The target was the flagellar biosynthesis repressor FlbT from Betaproteobacteria.

Target sequence: MSLKISLKAGERIFVGGAVIQNGPTPCEFLIHNDVPLLREKDILNEDEATSHCRRIQLCVQLMYMDRPNLTGYQKKYAQLVDELLIAAPSTASFVADINHHLAFGEYYHAIKSAKRLVAYEEELIRHAQST

Starting nanobody, numbered sequentially along the chain: QVQLQESGGGLVQAGGSLRLSCAGSGRIFFTRYTAWFRQAPGKEREFVSSIHSFLEEQVYRDSVKGRFTIARDNAANAVYLQMNSLKPEDTAVYYCAALILPRRVHYWGQGTQVTVSS

All structures and effects here were computed by comparing predicted interfaces, and none was measured.

## Candidate 1

S53H + L101T + P102Q ranked higher than the starting design and became the reference. In CDR2, H53 kept the serine's hydrogen bond to target E46 and also laid its ring against that glutamate. In CDR3, L101 had only grazed target G17, and neither T101 nor Q102 engaged the target consistently. The added packing was a plausible source of the gain, though it was not isolated.

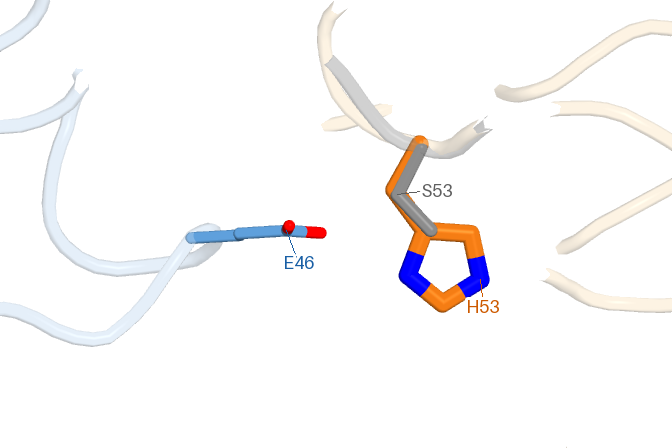
S53H beside target E46, with the old side chain in gray, the new one in orange and the target in blue. Throughout, dashed lines are the polar contacts of just the one model drawn; a bond that most other predictions lack is treated as absent in the text.

## Candidate 2

R27G + L55I made little predicted difference, and the reference stayed. In CDR1, glycine gave up only a glancing contact with target R12. In CDR2, I55 covered target G72 and Y73 as leucine had and also reached N69, in keeping with a conservative hydrophobic swap. Nearby, binder F29 left target E40 and binder F30 left target F14, at no evident net cost.

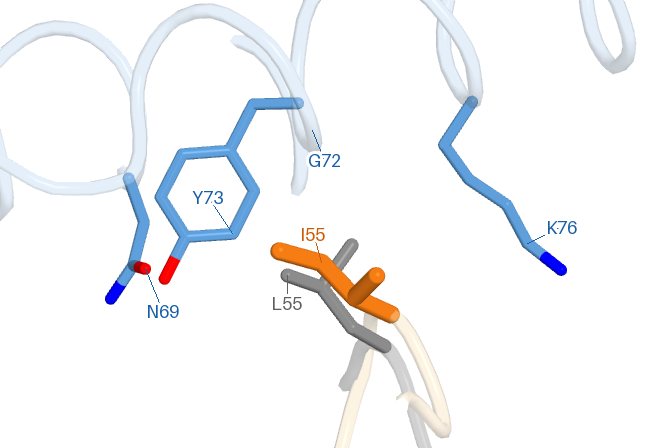
L55I with target N69, G72, Y73 and K76.

## Candidate 3

The predicted effect of T31R + F54I was negative. F54 in CDR2 had nestled among the target's helical residues L58, C59, L62, Y73 and K76, whereas the smaller isoleucine missed C59 and K76. R31 formed a salt bridge with target D47, and others appeared elsewhere, but binder Y33 lost its hydrogen bond to target N69 and framework R72 its salt bridge to target E46. The new charge pairs apparently could not make up for these losses.

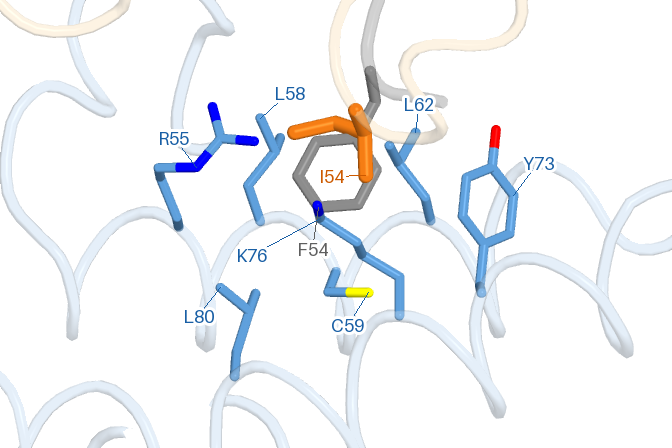
F54I among target L58, C59, L62, Y73 and K76.

## Candidate 4

T31S + R32N + H53E was predicted to bind more weakly than the reference. In CDR1, R32 had lain against target D66 in a salt bridge, while the short, neutral asparagine merely brushed L62 and D66. Target E46 lost its hydrogen bond and packing with binder H53, its faint contact with T31 and its salt bridge with R72. Setting one glutamate beside another probably contributed through repulsion.

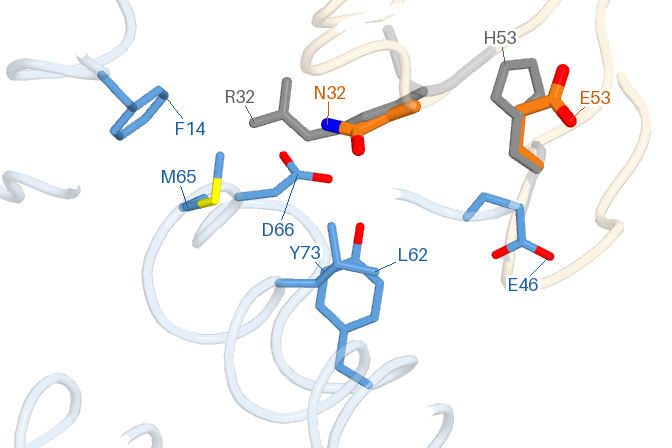
R32N and H53E near target E46, L62, M65 and D66.

## Candidate 5

With L55F + I100N the ranking was essentially unchanged, and neither mutation was kept. F55 rested on target G72 and Y73, just as leucine had. In CDR3, the polar N100 gave up the isoleucine's hydrophobic contact with target V19, and binder F30 lost much of its packing. Compensation may have come from binder F29 reaching V19, and from R27 bonding to target E48 and the backbone of I43.

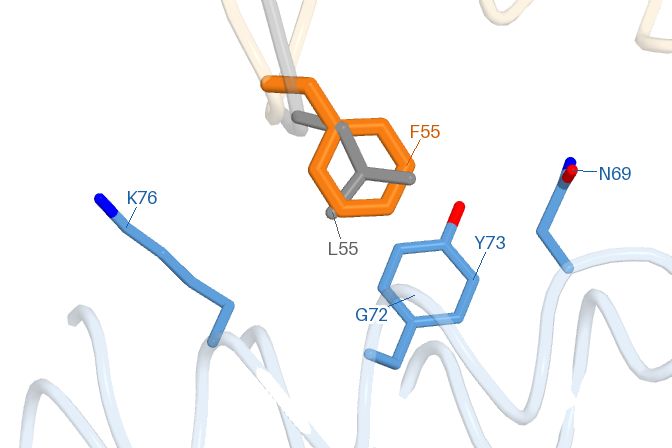
L55F against target G72 and Y73, with N69 and K76 nearby.

## Candidate 6

R27Q + L55F ranked far lower. Q27 turned the arginine's slight contact with target R12 into packing and a hydrogen bond, and F55 again covered target G72 and Y73. The visible loss was the hydrogen bond from binder Y33 to target N69. The contacts did not explain so large a drop, particularly as both L55F and removal of R27 had been tolerated in other combinations.

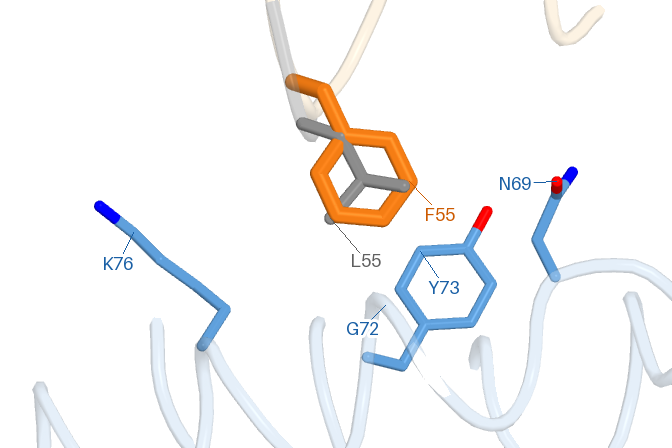
L55F alongside target N69, G72, Y73 and K76.

## Candidate 7

Y33I + L55F had a strongly negative predicted effect. Isoleucine, lacking the tyrosine's reach and hydroxyl, lost the CDR1 hydrogen bond to target N69 and found no other partner. F55 retained the leucine's contacts, but binder H52 no longer hydrogen-bonded to target Y73. This suggested that the polar bonds around the hydrophobic contacts mattered, although L55F could have shared the blame.

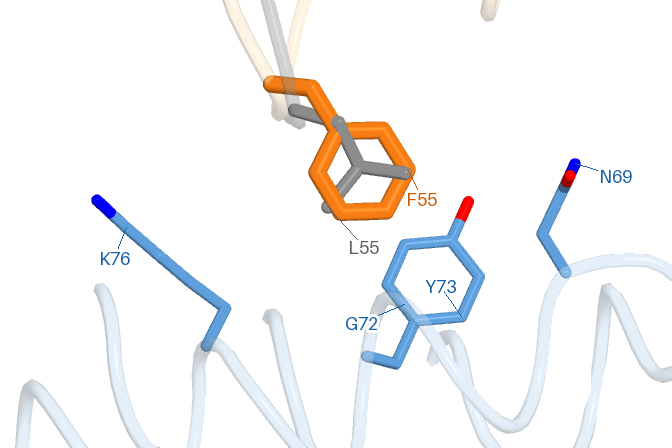
L55F facing target G72 and Y73, shown with N69 and K76.

## Candidate 8

Y33R + F54G was predicted to bind much more weakly. R33 did not replace the tyrosine's bond to target N69, and glycine left only traces of the F54 contacts, at target L62, Y73 and K76. The nanobody also moved on the target, and its F30 came away from F14, V19 and I43. Removing an aromatic anchor together with a hydrogen bond seemed to disturb the wider interface.

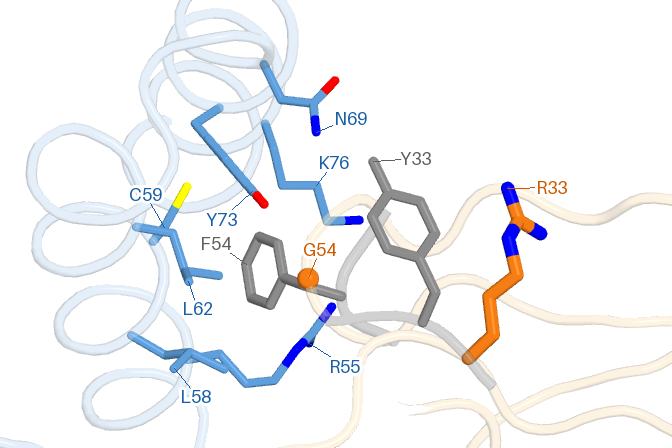
F54G and Y33R with target L58, C59, L62, N69, Y73 and K76.

## Candidate 9

F30Y + F54G fell far below the reference in rank. The nanobody could not be placed reliably, so there were no new contacts to interpret. In the reference, F30 of CDR1 had occupied a nonpolar patch of target F14, V19, I43 and M65, where an added hydroxyl might be costly to bury. Stripping the F54 ring from the target helices was at least as plausible a cause.

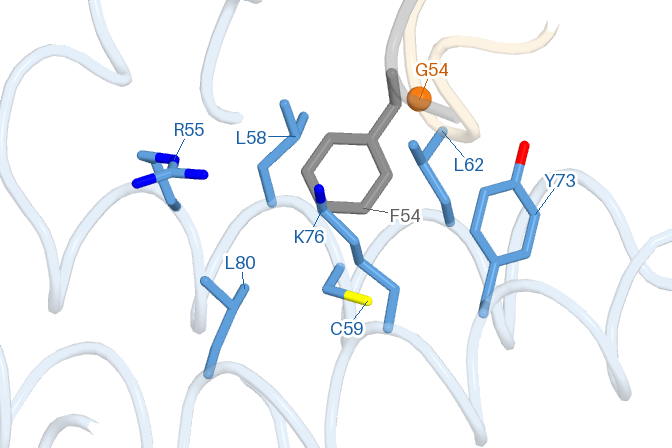
F54G amid target R55, L58, C59, L62, Y73, K76 and L80.

## Candidate 10

For R27Q + F54W + I100M, the predicted effect was large and negative. Tryptophan kept target L58, L62 and K76 and gained R55, but lost C59 and Y73, as though the larger ring could not sit where phenylalanine had. M100 held target V19 more loosely than isoleucine, and position 27 exchanged a marginal contact with target R12 for one with D47. No single mutation could be blamed.

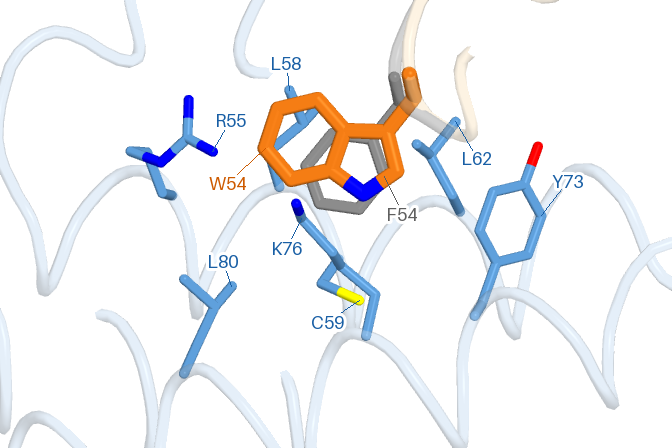
F54W among target R55, L58, C59, L62, Y73 and K76.

## Candidate 11

Much weaker binding was predicted for R32Y + L55Y. Tyrosine removed the charge that R32 had paired with target D66, and at position 55 it replaced the leucine over target G72 and Y73 with a bulkier, more polar group. The modelled complex was too uncertain to show which change was harder to accommodate.

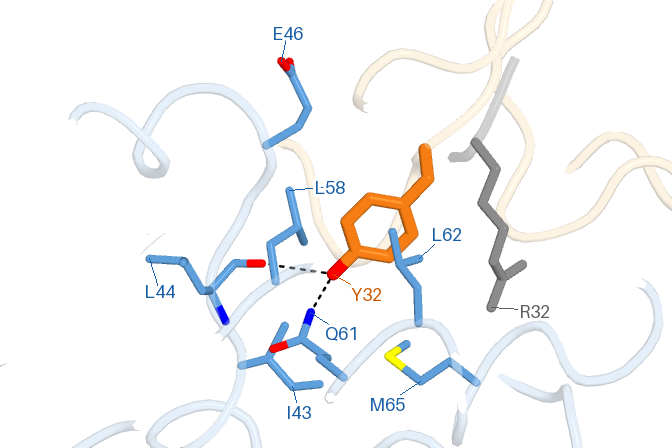
R32Y near target I43, L44, E46, L58, Q61, L62 and M65.

## Candidate 12

R32F + R104N was predicted to bind more tightly and became the reference. In place of the arginine's salt bridge to target D66, F32 settled against N45, E46, L58, L62 and M65. Burying a ring among leucines and a methionine can repay the loss of a charge pair, which probably happened here. N104 in CDR3 just reached target G17, where arginine had made no lasting contact, so it may also have contributed.

The nanobody repositioned as well. Its F30 traded target F14 and M65 for R12 and E40, F29 left E40, and R27 formed a salt bridge with target E48.

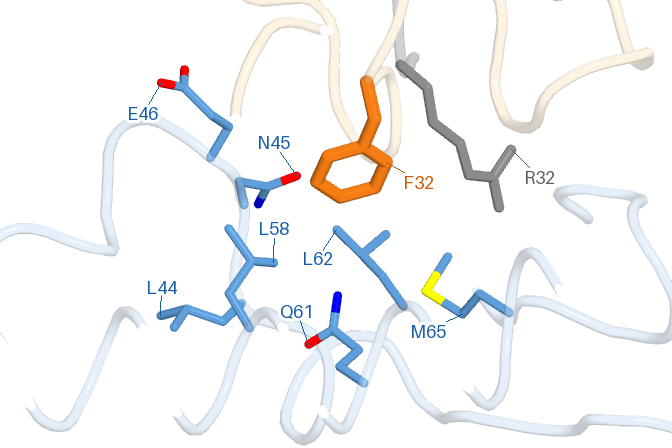
R32F with target N45, E46, L58, L62 and M65.

## Candidate 13

F32H + L55V + R103F ranked lower than the new reference. Of the target residues around F32, the smaller, more polar histidine retained only L62. V55 kept target Y73 and K76 but lost G72, and F103 dropped the arginine's light touch on target P68. Binder F30 also lost its backbone hydrogen bond to target N45. New hydrogen bonds to target E46, N69 and G17 apparently did not offset the thinner packing.

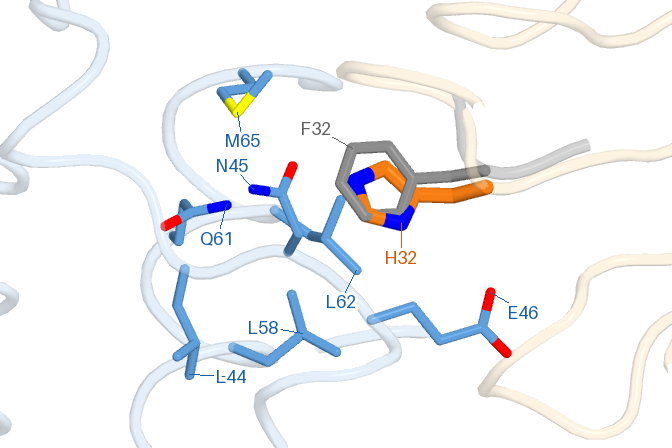
F32H beside target N45, E46, L58, L62 and M65.

## Candidate 14

The predicted effect of F30I + L55F was strongly negative. I30 preserved the backbone bond to target N45 and the contacts with V19 and I43, but exchanged R12 and E40 for F14 and M65. F55 had the same neighbours as leucine. Although binder F29 gained packing, F32 lost target N45, T101 lost target F14, and Q102 lost its backbone bond to target D66. The cost may therefore have lain in how CDR1 and CDR3 sat overall.

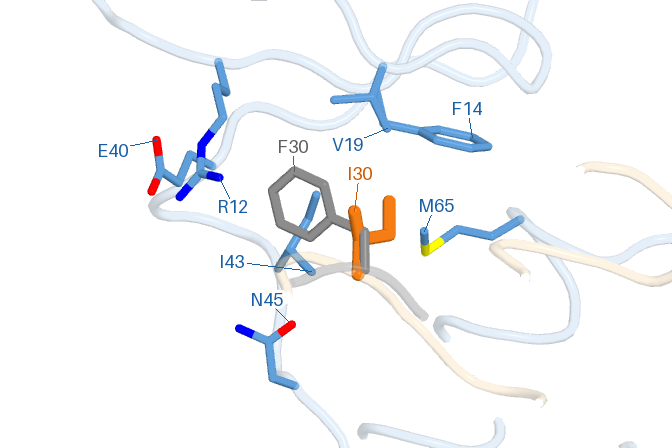
F30I among target R12, F14, V19, E40, I43, N45 and M65.

## Candidate 15

F29L + H106L had a positive predicted effect, and both mutations were carried forward. In CDR1, F29 had leaned on target R12, whereas leucine lay against N45. In CDR3, H106 had had no regular partner, while L106 met V19 on a target strand. Pairing leucine with valine made hydrophobic sense, but either mutation could have supplied the gain.

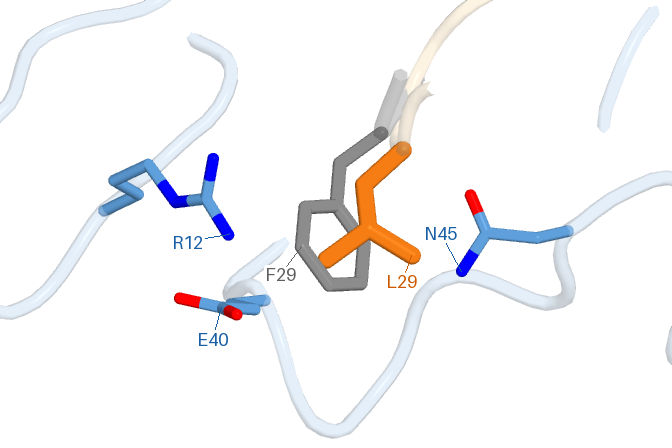
F29L near target R12, E40 and N45.

## The final design

Candidate 15 was the best overall and ranked far higher than the start. It carried F29L + R32F + S53H + L101T + P102Q + R104N + H106L, and its interface was predicted with confidence.

Final sequence: QVQLQESGGGLVQAGGSLRLSCAGSGRILFTFYTAWFRQAPGKEREFVSSIHHFLEEQVYRDSVKGRFTIARDNAANAVYLQMNSLKPEDTAVYYCAALITQRNVLYWGQGTQVTVSS

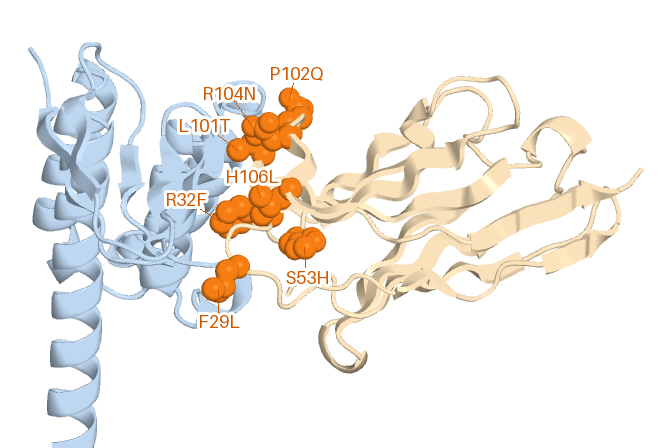
The final complex, with the target in pale blue, the binder in pale orange and side chains that differ from the start as orange spheres.

## What the predictions favored

The predictions favored an interface built on binder phenylalanines: F30 against target R12, V19, E40 and I43; F32 against N45, E46, L58, L62 and M65; and F54 against R55, L58, C59 and K76. Aliphatic binder residues extended this packing, with L29 at target N45, L55 at G72, Y73 and K76, I100 at F14 and L106 at V19.

Around these, the favored side chains offered polar bonds. Binder Y33 bonded to target D66 and N69, H52 to target Y73, and N104 to the backbone of target G17. The acidic target E46 was met by the H53 ring and the positive charge of framework R72.

Since mutations always came in groups, the cautions are inferences. Every candidate that replaced F30, Y33 or F54 ranked lower, whether position 54 was made smaller or larger. So did those with asparagine, tyrosine or histidine at 32, or glutamate at 53, and no candidate replacing L55 gained anything. On this surface of FlbT, the predictions favored keeping well-fitted nonpolar rings and their flanking hydrogen bonds over trading them for extra salt bridges.